User: The target is a biosynthetic peptidoglycan transglycosylase from Erwiniaceae.

Target sequence: MNKDLFLIQYKMDTSQPDFDEIHYLIMALEDRRFMSHRGVDYKSIIREFFKKIRGKKHGGASTIDMQMVRTITNYKEITLKRKTYEIILAFSVNFKYSKKQIINCYLQNAYFGYDLIGLESACHKVYGKKSSDLNLHEKARIAAMLLRPRPKKPSEKWELAVKSRAAYAQSVRMRMENSN

Starting minibinder: QDDEDEEEEEELMEIFEEKFEKVVEKVEALLQKSKDGGGNDDDWEKVIDKAYENLLKKFEKMEKKEKKN

Folding the sequences together gives this model.
Amino acid sequence: MNKDLFLIQYKMDTSQPDFDEIHYLIMALEDRRFMSHRGVDYKSIIREFFKKIRGKKHGGASTIDMQMVRTITNYKEITLKRKTYEIILAFSVNFKYSKKQIINCYLQNAYFGYDLIGLESACHKVYGKKSSDLNLHEKARIAAMLLRPRPKKPSEKWELAVKSRAAYAQSVRMRMENSN
Amino acid sequence: QDDEDEEEEEELMEIFEEKFEKVVEKVEALLQKSKDGGGNDDDWEKVIDKAYENLLKKFEKMEKKEKKN
């Protein structure tokens, strides 16, 4: 517990850029309620828990806060103890830090593919640009790579999967804007 | 059959959600008290450890009860 809290604090930067369109594309793909919840999605977690007990197949219930915790602490075990730990830590992190801090900490350490660790490094290596200088298509592609990490030798299959995921992210993001 | 399971699941989710919210409120109060008292990292860690153990016990109890049914 103490080691993980120290590592999170060490990785957390108090100076964070404002939200960019790439953040909203990532929210559209991974956690549409990121800005409103307290670090966990209670209904999804409880539903996943009951499905697990009954031996049924279940979907993911992870928030961006939980993904940040998992990325920084590098825990790979899938157990009730591990899941409970992630929940408490994500909630505690959400209590201590802003949403802006949490998503940027996540993205600075996230895996986008082979030799692509961290958002700015990935944007630079893939496009030669800062994340803020990417156009909408480029941002959507980078966001999609969180779910479909680029392999060392990208295949046609991987390219199609990323393109499809990027298009989906833009579609969801556009619908969210039109509701405002 | 699946419809009955979904209704029972939703009722259990509402009950557990209420209990979970009470745990969250208690954790927030302890974290705020630690912050107001000029708390250090040790106090923060103790609050998180206690919240973890309490929540884990609730999940294990519910797991045991559900398997019994």

Reply: All structures and binding effects here are a model's predictions, presumably reasonable but not measured.

User: Glu45, in the binder's second helix, touches target Met1, Asn2 and Leu5 and hydrogen-bonds to the Asn2 backbone. True or false: p.Glu45Leu is predicted to favor binding.

Reply: False; predicted binding is about the same, so the starting design remains the parent sequence. Leu45 touches only target Asn2, suggesting that the hydrogen bond is dispensable.

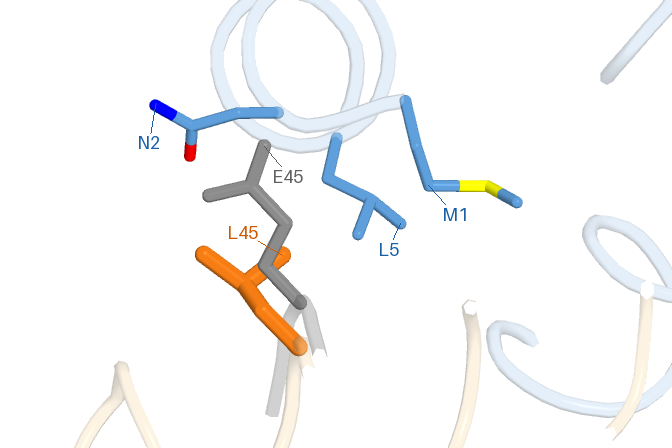
p.Glu45Leu beside target Met1, Asn2 and Leu5, with the old side chain gray, the new one orange and target residues blue. Throughout, dashed lines are the polar contacts of just the one model drawn; the text goes by what most predictions agree on, which may be fewer bonds.

User: Val24, in the binder's first helix, meets target Tyr42 and Phe91. How does p.Val24Leu alter predicted recognition?

Reply: It improves, and this mutant becomes the parent sequence. Leu24 touches only target Phe91, but binder Phe20 gains target Ile46, binder Leu31 gains target Ser92, and binder Glu10 pairs with target Arg47. Leucine, larger and better suited to helices, may seat this helix more snugly.

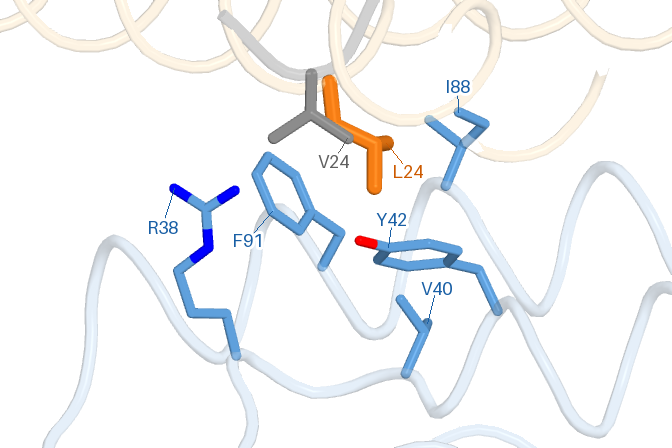
p.Val24Leu with target Tyr42 and Phe91.

User: First-helix Glu17 lies against target Tyr42, Lys43 and Ile46. Should I expect p.Glu17Gln to leave binding intact?

Reply: Expect a change for the better; it is carried forward. Gln17 keeps target Tyr42 and Ile46, while the Lys43 contact and binder Glu10's salt bridge disappear. Those losses don't explain the gain, but a neutral amide may cost less than a charge to tuck against nonpolar surface.

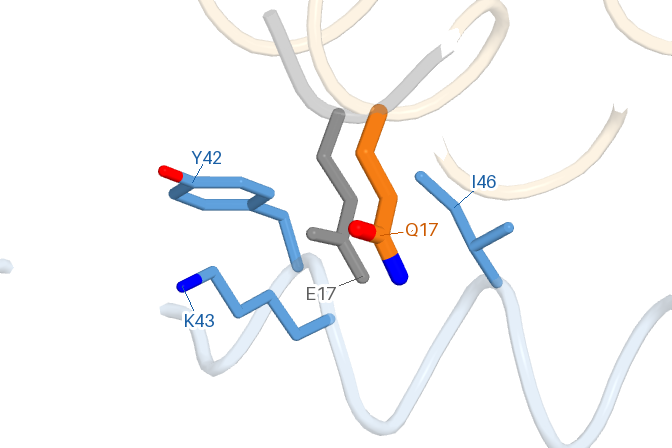
p.Glu17Gln with target Tyr42, Lys43 and Ile46.

User: Second-helix Phe59 contacts target Phe49, Leu80, Thr84 and Ile87. True or false: p.Phe59Leu should favor binding over the parent sequence.

Reply: False; it is predicted to disfavor binding and is dropped. Leu59 reaches only target Phe49 and Leu80, probably underfilling a hydrophobic hollow that the ring spans.

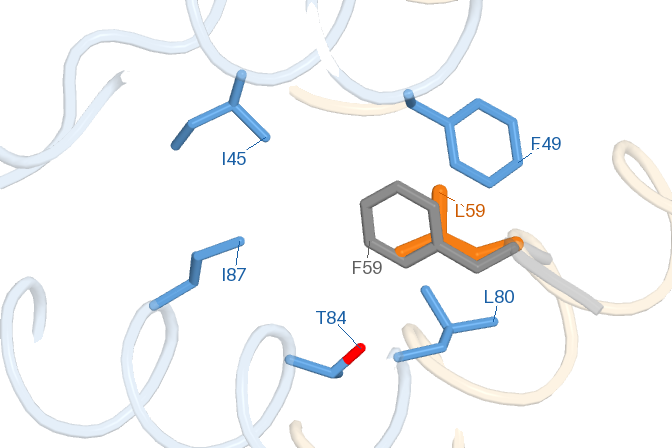
p.Phe59Leu with target Phe49, Leu80, Thr84 and Ile87.

User: First-helix Phe16 rests on target Ile46 and Phe49. What does p.Phe16Tyr do to modelled recognition?

Reply: Recognition worsens, so phenylalanine stays. Tyr16 shifts to target Phe50, which binder Met13 loses. The hydroxyl likely fits this greasy patch poorly, and new salt bridges from the binder's acidic N-terminus don't compensate.

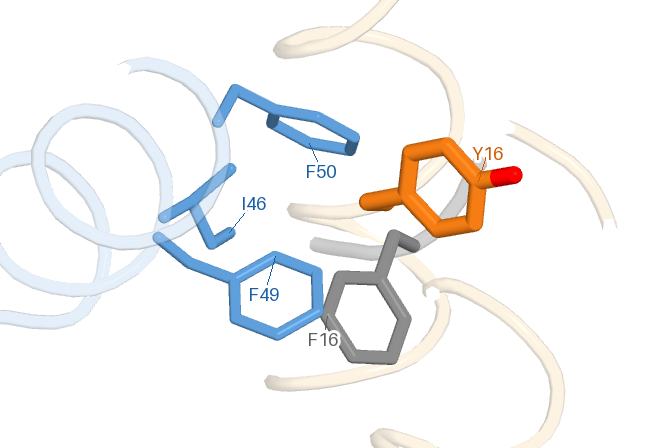
p.Phe16Tyr with target Ile46, Phe49 and Phe50.

User: Binder Gln17 touches target Tyr42 and Ile46. Should I expect p.Gln17Ile to change binding?

Reply: Yes, greatly for the worse in the prediction; glutamine stays. Ile17 meets target Lys43, Ile46 and Arg47, while binder Glu66 loses its salt bridge to target Arg54. A branched, nonpolar side chain may suit this charged border badly and shift the binder.

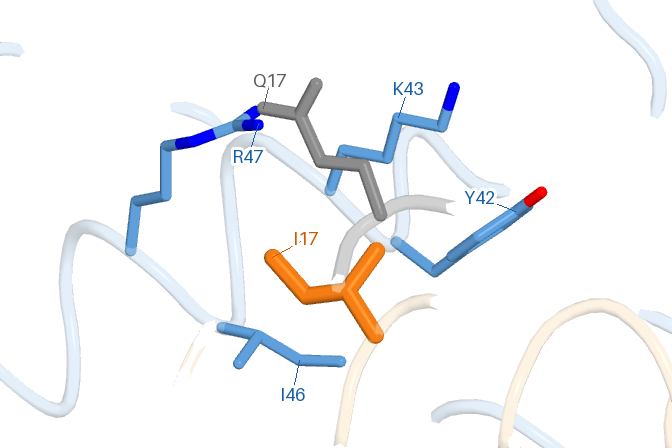
p.Gln17Ile with target Tyr42, Lys43, Ile46 and Arg47.

User: First-helix Met13 leans on target Arg47 and Phe50. True or false: p.Met13Ala is predicted to favor binding.

Reply: False; predicted binding weakens, and methionine remains. Ala13 touches only target Ile46. A methyl group presumably cannot cover Phe50 as the long, flexible side chain does.

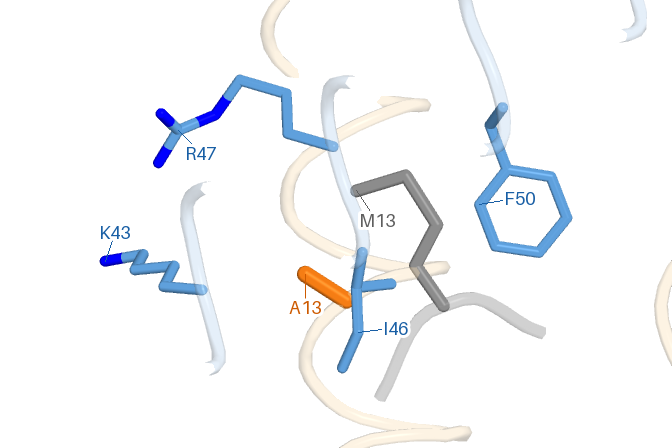
p.Met13Ala with target Ile46, Arg47 and Phe50.

User: Binder Glu45 currently meets target Met1 and Asn2, with a hydrogen bond to the latter's backbone. How does p.Glu45Val alter predicted recognition?

Reply: It worsens sharply, and the change is discarded. Val45 touches target Asn2 and Leu5, while binder Trp44 loses target Phe95. Since leucine is tolerated in the starting design, valine's branching next to the helix backbone is a likelier cause than the missing charge.

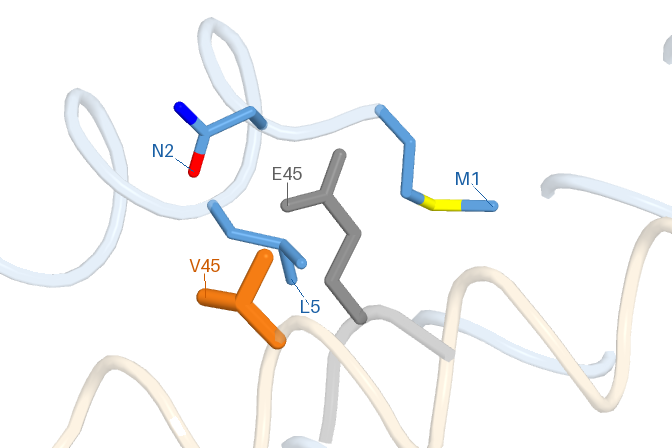
p.Glu45Val with target Met1, Asn2 and Leu5.

User: Second-helix Leu56 sits against target Leu80, Lys81 and Thr84. Should I expect binding to stay intact with p.Leu56Val?

Reply: No, expect it to become much worse; leucine is retained. Val56 keeps only target Thr84, and binder Phe59 and Met62 lose target Ile87 and Phe49, respectively. Shortening this side chain seems to loosen the neighboring hydrophobic cluster.

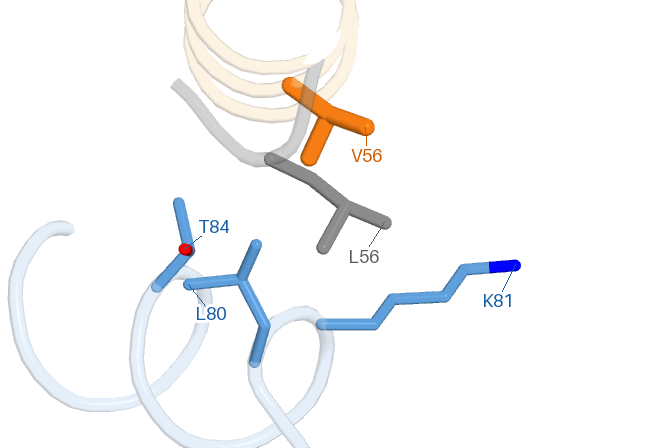
p.Leu56Val with target Leu80, Lys81 and Thr84.

User: Leu31, late in the binder's first helix, contacts target Ser92 and Phe95. True or false: p.Leu31Val should favor binding.

Reply: False; it is predicted to disfavor binding strongly and is dropped. The model cannot place this mutant reliably, so its contacts are unknown. Valine may be too short to reach target Phe95, but that is conjecture.

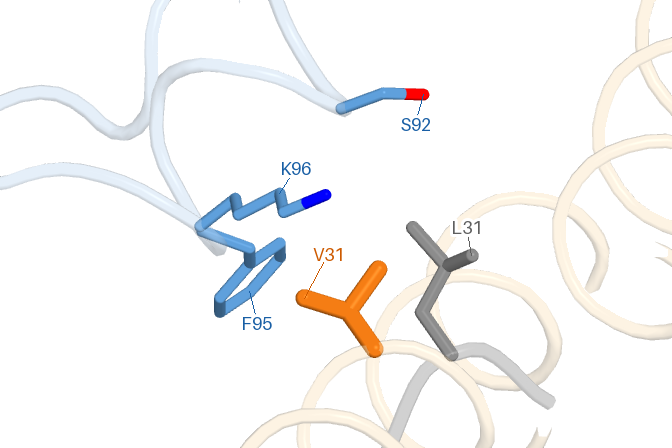
p.Leu31Val with target Ser92, Phe95 and Lys96.

User: Back to binder Leu56, against target Leu80, Lys81 and Thr84: how does p.Leu56Ala affect modelled recognition?

Reply: It deteriorates greatly, leaving the parent sequence in place. Ala56 merely grazes target Thr84, and binder Phe59 loses target Ile87. Alanine is comfortable in helices, so lost reach is the likely problem shared with valine.

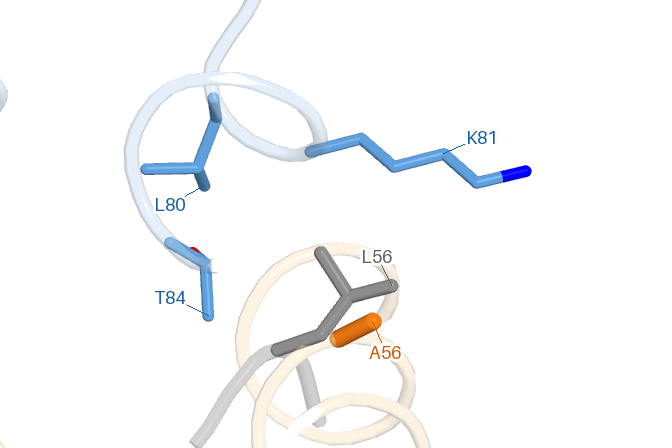
p.Leu56Ala with target Leu80, Lys81 and Thr84.

User: Glu9, early in the binder's first helix, forms a salt bridge with target Arg54. Should I expect p.Glu9Pro to leave binding intact or change it?

Reply: Change it, for the better by prediction, making this mutant the parent sequence. Pro9 only brushes target Arg54, so the contacts don't explain the gain. Proline can suit the start of a helix and might help define where this one begins.

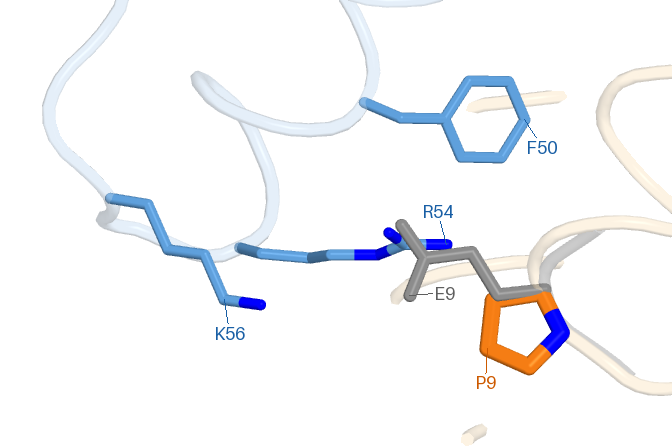
p.Glu9Pro with target Phe50, Arg54 and Lys56.

User: First-helix Val27 touches target Phe91. True or false: p.Val27Met is predicted to favor binding.

Reply: False; predicted binding is essentially unaffected, and valine stays. Met27 adds target Ile88 and Ser92, but binder Glu21 loses its hydrogen bond to target Tyr42. Gains and losses may cancel.

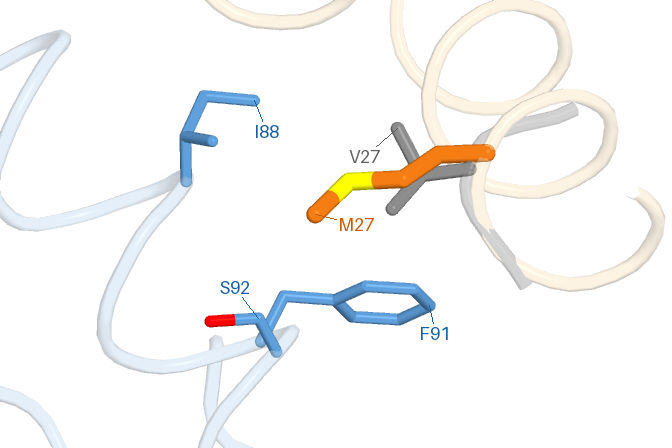
p.Val27Met with target Ile88, Phe91 and Ser92.

User: Binder Phe59 still contacts target Phe49, Leu80, Thr84 and Ile87. With Pro9 present, how does p.Phe59Leu alter predicted recognition?

Reply: Recognition worsens, this time greatly, so phenylalanine remains. Leu59 holds only target Leu80 and Thr84, and binder Phe16 loses target Phe49. In both backgrounds leucine misses target Ile87, suggesting that the ring's span matters.

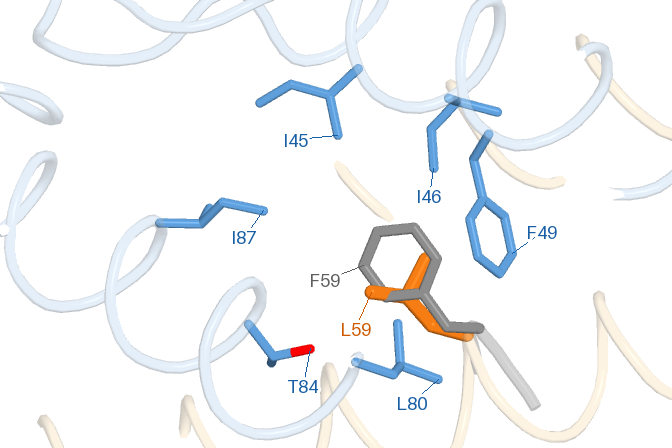
p.Phe59Leu with target Phe49, Leu80, Thr84 and Ile87.

User: Binder Glu45 now touches target Asn2 and Leu5, without the hydrogen bond. Should I expect p.Glu45Val to change binding here?

Reply: Yes, expect a large change for the worse; glutamate stays. Val45 meets target Met1 and Asn2, and binder Phe16 loses target Phe49. With no hydrogen bond to lose, valine's poor fit in a helix again seems plausible.

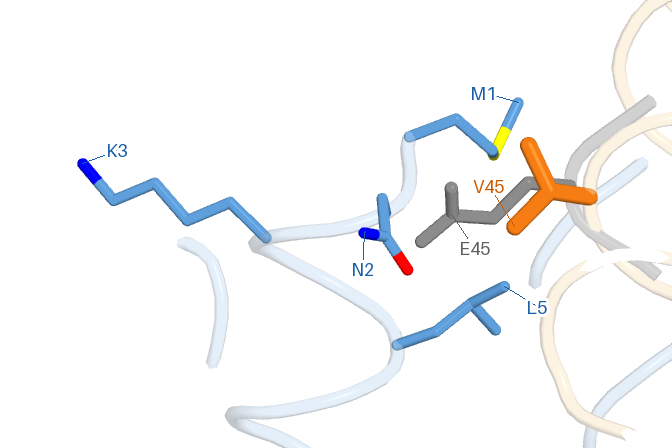
p.Glu45Val with target Met1, Asn2 and Leu5.

User: Binder Pro9 makes only glancing contact with target Arg54. True or false: p.Pro9Phe should favor binding.

Reply: False; it is predicted to disfavor binding heavily and is discarded. Phe9 lands on target Ile46, Arg47 and Phe50, while binder Met13 loses target Phe50 and binder Phe16 loses target Phe49. The ring apparently competes for occupied surface and displaces the helix.

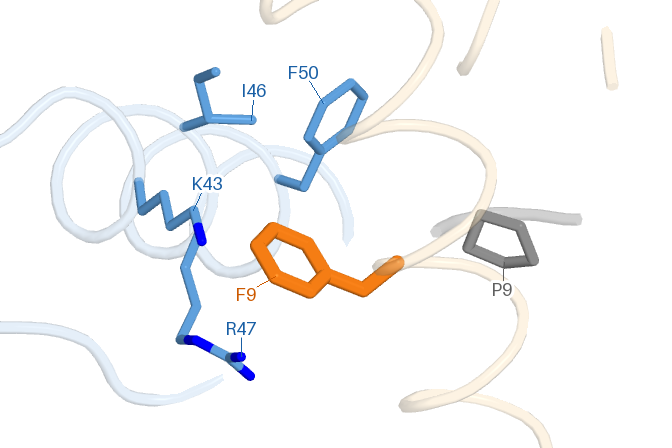
p.Pro9Phe with target Ile46, Arg47 and Phe50, the old binder overlaid on the new pose.

User: Which design is best overall?

Reply: The one carrying p.Glu9Pro, p.Glu17Gln and p.Val24Leu. It is predicted to bind far better than the starting design, with a confidently modelled interface.

Final sequence: QDDEDEEEPEELMEIFQEKFEKVLEKVEALLQKSKDGGGNDDDWEKVIDKAYENLLKKFEKMEKKEKKN

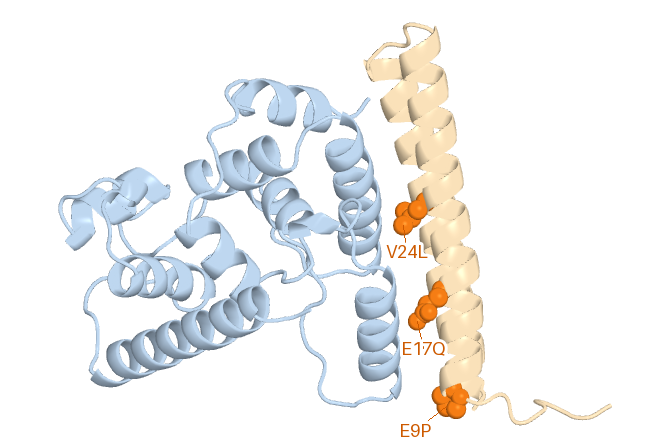
The final complex, with the target pale blue, the binder pale orange and side chains that differ from the start as orange spheres.

User: What does this target want from a binder?

Reply: The predictions favor two helices laying sizeable nonpolar side chains across its helical face. Binder Met13 and Phe16 cover target Ile46, Phe49 and Phe50; binder Leu56 and Phe59 cover target Leu80, Thr84 and Ile87; and binder Leu24 and Leu31 meet target Phe91 and Phe95. Binder Phe20 and Trp44 also contribute contacts, though their importance is untested.

Elsewhere on the binder, the predictions prefer neutral, polar glutamine at 17 and proline at 9, and tolerate methionine at 27 or leucine at 45. They argue against shrinking 13, 31, 56 or 59, and against tyrosine at 16, isoleucine at 17, valine at 45 or phenylalanine at 9. New peripheral salt bridges do not appear to make up for disturbed hydrophobic packing.